# Substitutions in a minibinder for ribosome-recycling factor

Target, ribosome-recycling factor: MENILGKTEAQMKGRLDKFLGDMASVRTGRANPQILDSIRVECYGQELPIKQLAAISVPEGRTLEIRPWDPSTLEALEKALQKSDLGIPPQNDGKMIRLQLPAMTEERRKELVKLLGKMAEEARVALRNERRDGIEKLRKAEKAKEISEDERKRQEDSVQKLTDAYIRKVDEALAAKEKEVTTV

Starting binder: GDEERKEAIKELKEDIKRMEEYGEPFPVDEYSKEELKILLEYLKRINKDNEPPINTAIYMIEKKLAQ

Backbone model:
């Protein structure tokens, strides 16, 4: 007899993983050191990425701080940022460079919140469909006398608990992503 | 001697920790040129992947020793 509960969970995990991947692809405009990865700085007789020259931190949601370990490279870092297509003017205080990312427009924010909600609802629907398929298989197995009525009831209860847990994971991921959109 | 080498390397390890944790600059001018030669040899041995901030400390030491 096939492991209906285990196969149902594998399908639900696949649905969750797709949803999480889709959520990760949505950019919210929060400061992320990775936006600097393509910028090269001329120093030490070569071109080096910023992360080889400086500590990069995010002190608050839309601010990047770039702290060179060698103060003599500060001007080269600033010039590389100014020449880049980043479009954000660097603020140089003589010790570090600060980048202030622009705020998301209210229209864009509303569009993202609506998109995130739609993605989560599609994931919930997919999870509930997997629940239905799992329950249908359990009932067929009982009708074929492969499992008892008591075992079918226990496994249906397990499928429901599994579904609730995966829907909770969707809800938690949605809430975290919405917070990124509303607090930046 | 051996004690001076061990002390310089101990101080370097603290400097690297502050560079990593707080983004502090490497204090190259606080070491003598003799100490910097010792530190350069040590840093090059442990710098297997040319990773920051060790690579920047190496650049700074090499620049200082070339003066």
């Amino acid at each position: 007899m096939e492991n209906i509960l285990g196969k149902t969970e594998a399908q639900m995990k696949g649905r969750l993983d797709k949803f999480l991947g889709d959520m990760a692809s949505v950019r919210t405009g929060r400061a992320n050191p990775q936006i600097l990865d393509s910028i090269r700085v001329e120093c030490y007789g070569q071109e080096l990425p910023i992360k080889q020259l400086a500590a990069i931190s995010v002190p608050e949601g839309r601010t990047l701080e770039i702290r060179p370990w060698d103060p003599s490279t500060l001007e080269a870092l600033e010039k590389a940022l100014q020449k880049s297509d980043l479009g954000i003017p660097p603020q140089n205080d003589g010790k570090m460079i600060r980048l202030q990312l622009p705020a998301m427009t209210e229209e864009r924010r509303k569009e993202l919140v609506k998109l995130l909600g739609k993605m989560a609802e599609e994931a919930r629907v997919a999870l509930r469909n997997e629940r239905r398929d799992g329950i249908e298989k359990l009932r067929k197995a009982e009708k074929a006398k492969e499992i008892s009525e008591d075992e079918r009831k226990r496994q249906e209860d397990s499928v429901q608990k599994l579904t609730d847990a995966y829907i909770r994971k969707v809800d938690e991921a949605l809430a975290a992503k919405e917070k990124e959109v509303t607090t930046v | 001697g051996d004690e001076e080498r061990k002390e310089a390397i101990k101080e370097l390890k603290e400097d690297i920790k502050r560079m990593e944790e707080y983004g502090e600059p490497f204090p190259v001018d606080e070491y003598s040129k003799e100490e910097l030669k010792i530190l350069l040899e040590y840093l090059k041995r442990i710098n297997k992947d040319n990773e920051p901030p060790i690579n920047t400390a190496i650049y700074m030491i090499e620049k200082k020793l070339a003066q």

Every structure and binding outcome here is computed, and nothing has been measured.

## E24Y+P52Q

Problem: Does E24Y+P52Q help or hinder the starting binder, our first incumbent?

Solution: It is a large predicted hindrance. The binder's loop residue Glu24 only grazes target Trp69, while Pro52, in helix 3, rests against target Gln52 and Trp69. The mutant cannot be placed reliably, perhaps because flexible, polar glutamine replaces a rigid ring.

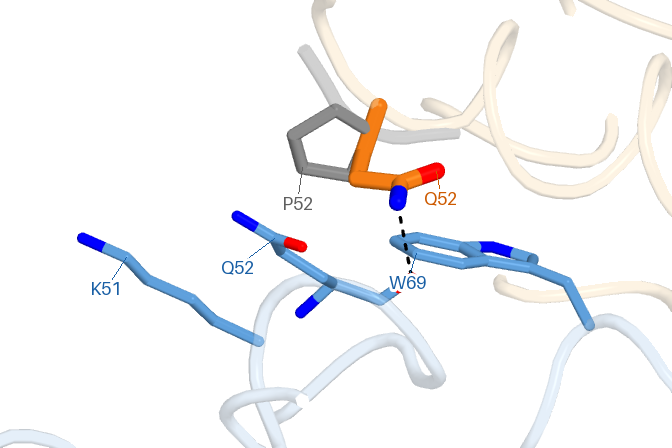
P52Q near target Lys51, Gln52 and Trp69, with the old side chain gray, the new orange and the target blue. The close-ups each come from a single predicted structure, whose polar contacts are dashed; the description keeps to bonds found in a majority of the models.

## G23A+P52D

Problem: Compared with the incumbent, does G23A+P52D improve binding?

Solution: No, predicted binding declines sharply, with no dependable docking. The binder's loop residue Gly23 skims target Ala55, Arg67, Pro68 and Trp69, where even a methyl group might crowd. Aspartate also puts charge where Pro52 meets the tryptophan.

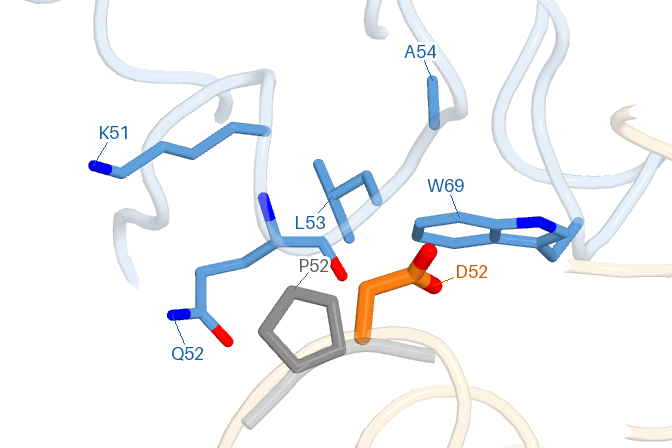
P52D, overlaid on the incumbent's position, near target Gln52 and Trp69.

## P53M+M60R

Problem: Is the interaction likely to be reinforced by P53M+M60R?

Solution: No, it is likely badly undermined. In binder helix 3, Pro53 touches target Trp69 and Met60 lies against target Asp70. Arginine could in principle pair with that aspartate, but no trustworthy complex emerges.

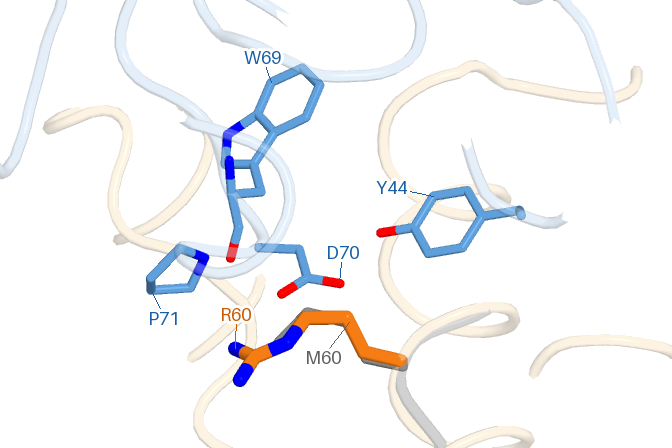
M60R, overlaid on the incumbent's position, near target Trp69, Asp70 and Pro71.

## D15Q+T56V

Problem: Suppose D15Q+T56V is introduced. What happens to binding?

Solution: It likely improves greatly, and this mutant becomes the incumbent. In binder helix 3, Thr56 hydrogen-bonds to the backbone of target Gln52 and touches Trp69. Valine, similar in shape but with a methyl for the hydroxyl, gives up that bond and nestles against target Leu53, Trp69 and Asp70.

Better nonpolar packing is the plausible cause, since position 15, in helix 1, makes no lasting target contact before or after. Neither substitution is tested alone, however.

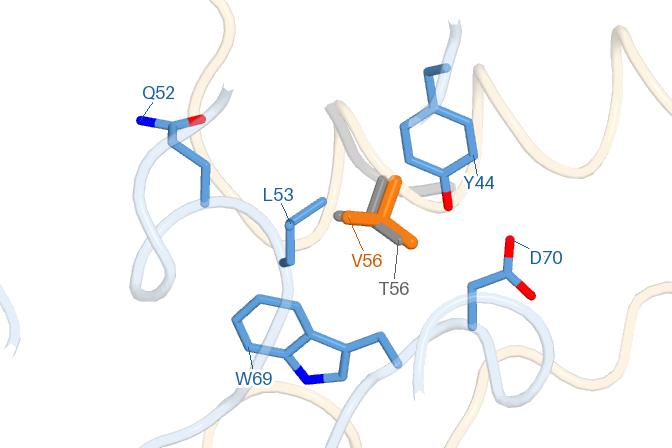
T56V among target Tyr44, Gln52, Leu53, Trp69 and Asp70.

## M19R+Y22I

Problem: Is the binder worse after M19R+Y22I?

Solution: Yes, it is predicted to bind much worse, and its placement becomes uncertain. In binder helix 1, Met19 lies against target Trp69 and shares a backbone hydrogen bond with it, while Tyr22 brushes target Arg67. Arginine may be a poor substitute for methionine's nonpolar surface.

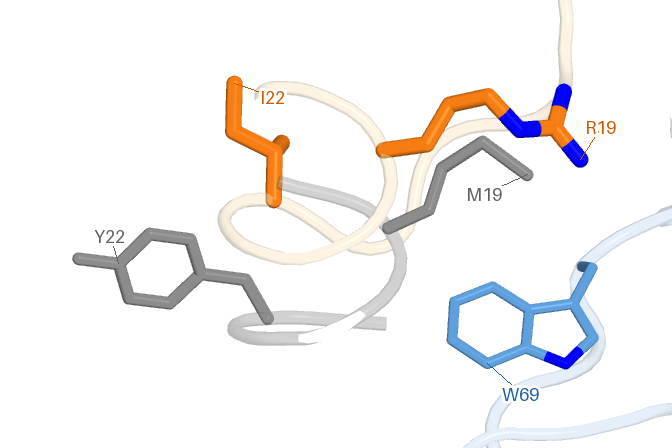
M19R+Y22I beside target Trp69.

## M19L+N55A+M60F

Problem: What is the verdict on M19L+N55A+M60F?

Solution: A major predicted hindrance, leaving no credible binding arrangement. Alanine cannot make the hydrogen bond from binder Asn55, in helix 3, to target Gln52. Leucine and phenylalanine remain nonpolar, but may fit against target Trp69 and Asp70 less easily than pliable methionines.

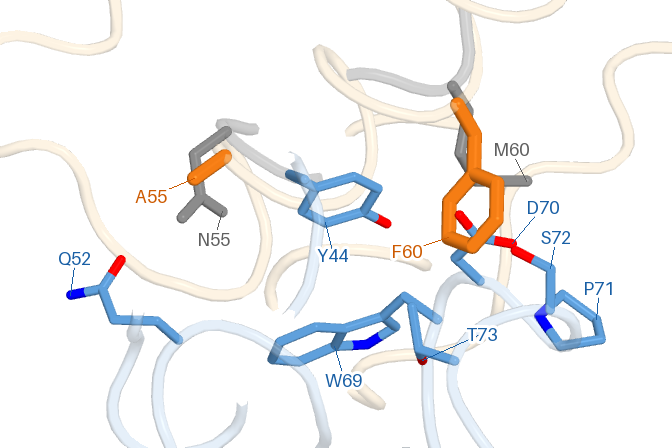
M60F+N55A, overlaid on the incumbent's position, near target Gln52, Trp69 and Asp70.

## P25V+V56A+K63S

Problem: Does the P25V+V56A+K63S version bind better than the incumbent?

Solution: No, predicted binding falls steeply, and the mutant has no reliable placement. The binder's loop residue Pro25 sits against target Trp69 and Pro71. Lys63, in helix 3, forms a salt bridge with target Asp70 and a hydrogen bond with Ser72. Serine lacks that charge and reach, and alanine trims Val56's packing surface, so several losses may combine.

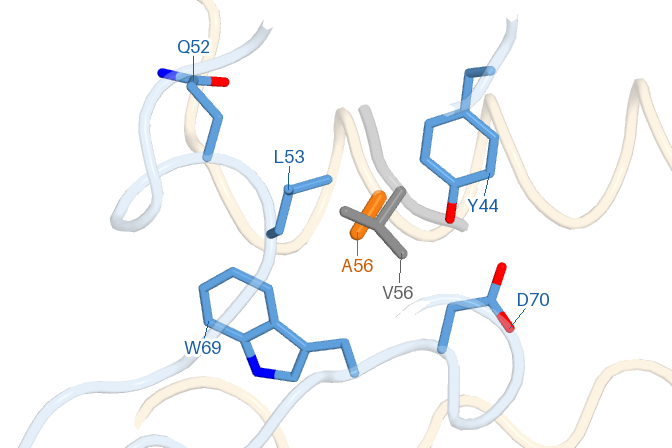
V56A near target Leu53, Trp69 and Asp70.

## E20Q+F26Y

Problem: Is E20Q+F26Y likely to strengthen the interaction?

Solution: No, it likely weakens it severely, with no convincing complex. Binder Glu20, in helix 1, hardly meets target Trp69, and loop residue Phe26 bonds to it backbone to backbone. Both substitutions are conservative, and these contacts leave the result unexplained.

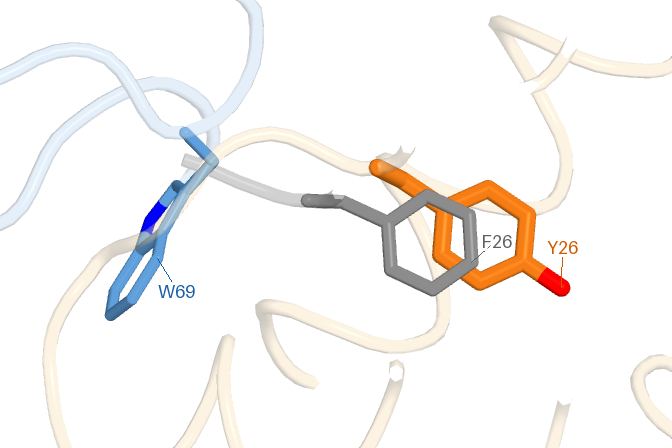
F26Y beside target Trp69.

## F26M+V56P+M60Q

Problem: What happens if the binder takes F26M+V56P+M60Q?

Solution: Binding probably weakens greatly, and docking becomes unreliable. Proline lacks a backbone amide hydrogen and may distort helix 3 where Val56 meets the target. Glutamine makes binder position 60 more polar, and methionine removes the aromatic ring from position 26.

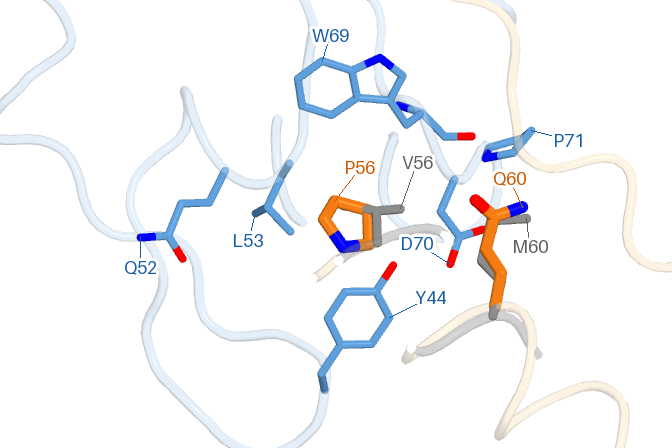
V56P+M60Q near target Leu53, Trp69 and Asp70.

## Y22D+E24A+P52L

Problem: Does Y22D+E24A+P52L make a worse binder than the incumbent?

Solution: Yes, far worse by prediction, although it still docks. Binder Asp22 and Ala24 keep the glancing contacts with target Arg67 and Trp69, and Leu52 still meets target Gln52 and Trp69. Elsewhere, binder Pro25 loses Trp69 and Asn55 loses its hydrogen bond to Gln52, suggesting a subtly shifted fit.

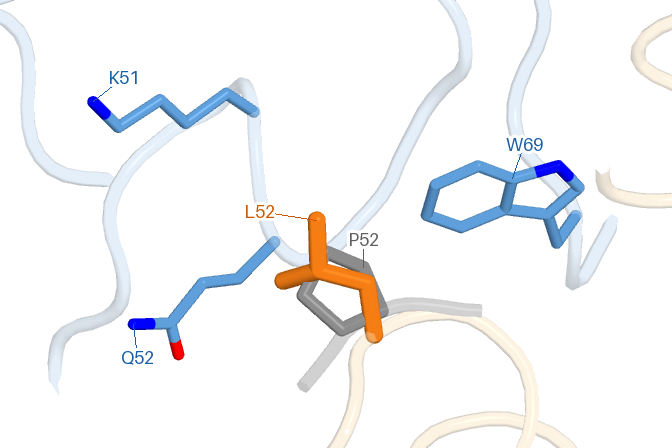
P52L near target Lys51, Gln52 and Trp69.

## E20L+F26L+P53G

Problem: Is E20L+F26L+P53G a help, a hindrance or neither?

Solution: A large predicted hindrance, with no dependable complex. All three binder positions border target Trp69. Glycine removes Pro53's ring and may loosen helix 3, though either new leucine could share responsibility.

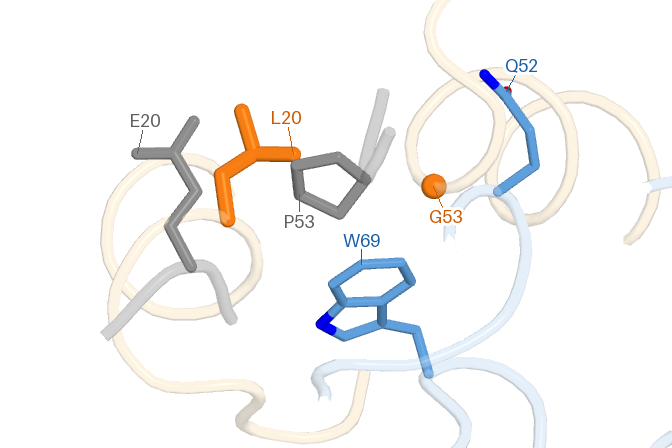
P53G+E20L, overlaid on the incumbent's position, near target Gln52 and Trp69.

## E20F+E24R+P53D

Problem: Against the incumbent, does E20F+E24R+P53D improve binding?

Solution: No, predicted binding drops heavily, and the binder's position is unresolved. Two glutamates that merely skim target Trp69 become bulkier residues. Aspartate replaces Pro53's nonpolar contact with a charge, probably a poor match for the indole ring.

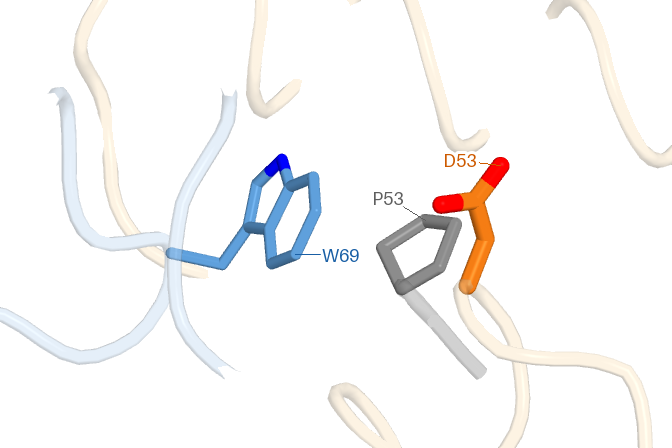
P53D, overlaid on the incumbent's position, beside target Trp69.

## Y22F+P53I

Problem: Is Y22F+P53I likely to reinforce the interaction?

Solution: No, it likely undermines it greatly. Binder Phe22 still grazes target Arg67 and Ile53 still touches Trp69, while binder Asn55 loses its hydrogen bond to target Gln52. So small a contact change hardly explains the drop; proline's shape may matter beyond its nonpolar character.

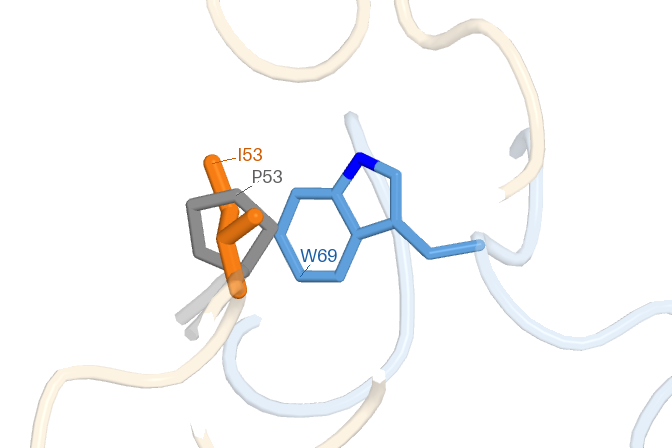
P53I beside target Trp69.

## N55S+V56S

Problem: Suppose the binder carries N55S+V56S. How does it fare?

Solution: Binding probably weakens a great deal, with no trustworthy placement. Ser55 may be too short to reach target Gln52. Ser56 offers a hydroxyl, as the original threonine does, but little of valine's surface for target Leu53 and Trp69.

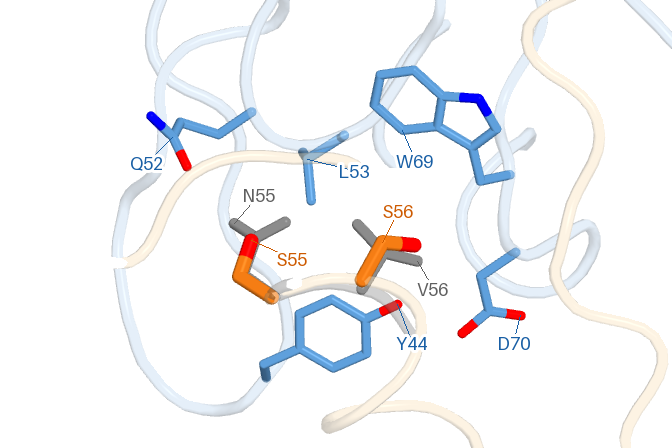
V56S+N55S, overlaid on the incumbent's position, near target Gln52, Leu53 and Trp69.

## G23M+P53R

Problem: Is the binder worse with G23M+P53R?

Solution: Yes, it is expected to bind much worse, and it cannot be docked with confidence. Methionine adds bulk where binder Gly23 passes close to the target, and arginine puts a long, charged chain in place of Pro53 beside target Trp69. Either could spoil the fit.

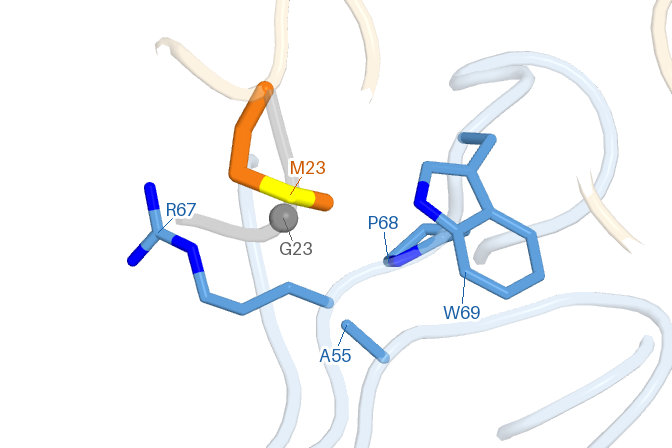
G23M near target Ala55, Arg67, Pro68 and Trp69.

## D2E+L12V+E21K

Problem: What is the verdict on D2E+L12V+E21K?

Solution: A predicted help, and this mutant becomes the incumbent. All three positions lie in binder helix 1, without persistent target contact before or after, so contacts do not explain the gain. An effect on the binder's fold or charge is possible. Binder Asn55 loses its hydrogen bond to target Gln52 here too, which suggests that bond is dispensable.

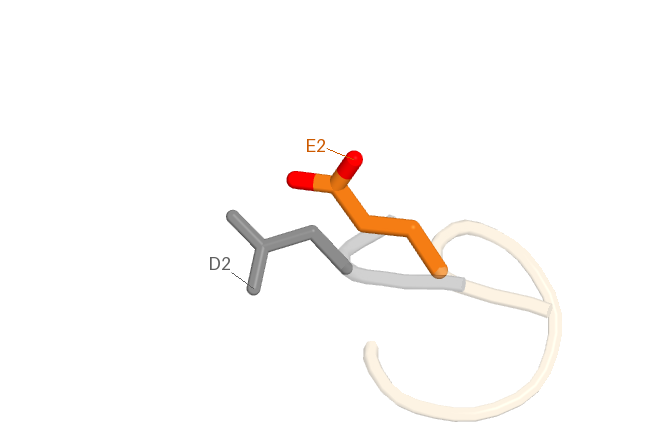
D2E, with no target residue close enough to draw.

## What the target wants

The best design carries D2E+L12V+D15Q+E21K+T56V. It has a confidently modelled interface and is predicted to bind far better than the start.

Final binder: GEEERKEAIKEVKEQIKRMEKYGEPFPVDEYSKEELKILLEYLKRINKDNEPPINVAIYMIEKKLAQ

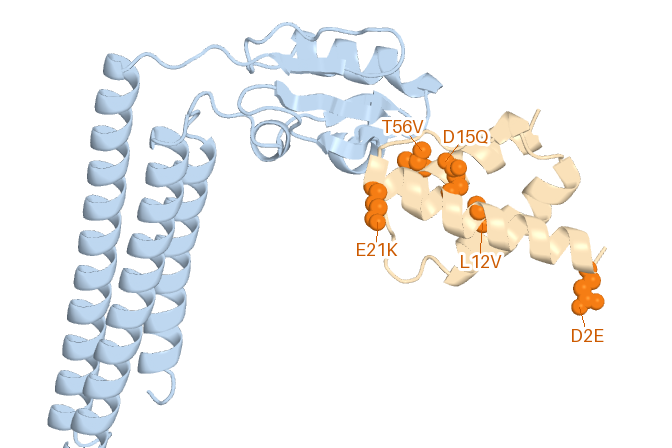
The final complex, with the target pale blue, the binder pale orange and side chains that differ from the start as orange spheres.

The predictions favor surrounding target Trp69 with nonpolar binder side chains: flexible Met19, the compact rings of Pro52 and Pro53, and branched Val56, which also meets target Asp70. Binder Phe26 adds a backbone hydrogen bond to Trp69. Around this center, binder Pro25 rests on target Pro71, Met60 lies against Asp70, and Tyr59, never varied, packs against Tyr44 while hydrogen-bonding to Gln46.

They favor keeping Gly23, Phe26 and the interface prolines and methionines. They disfavor charge at binder positions 19, 52 and 53, and small, polar or helix-breaking residues at 56. Even nonpolar replacements that preserve contact at 52 or 53 appear in much poorer mutants. Because every mutant combines substitutions, these preferences for single positions remain inferences.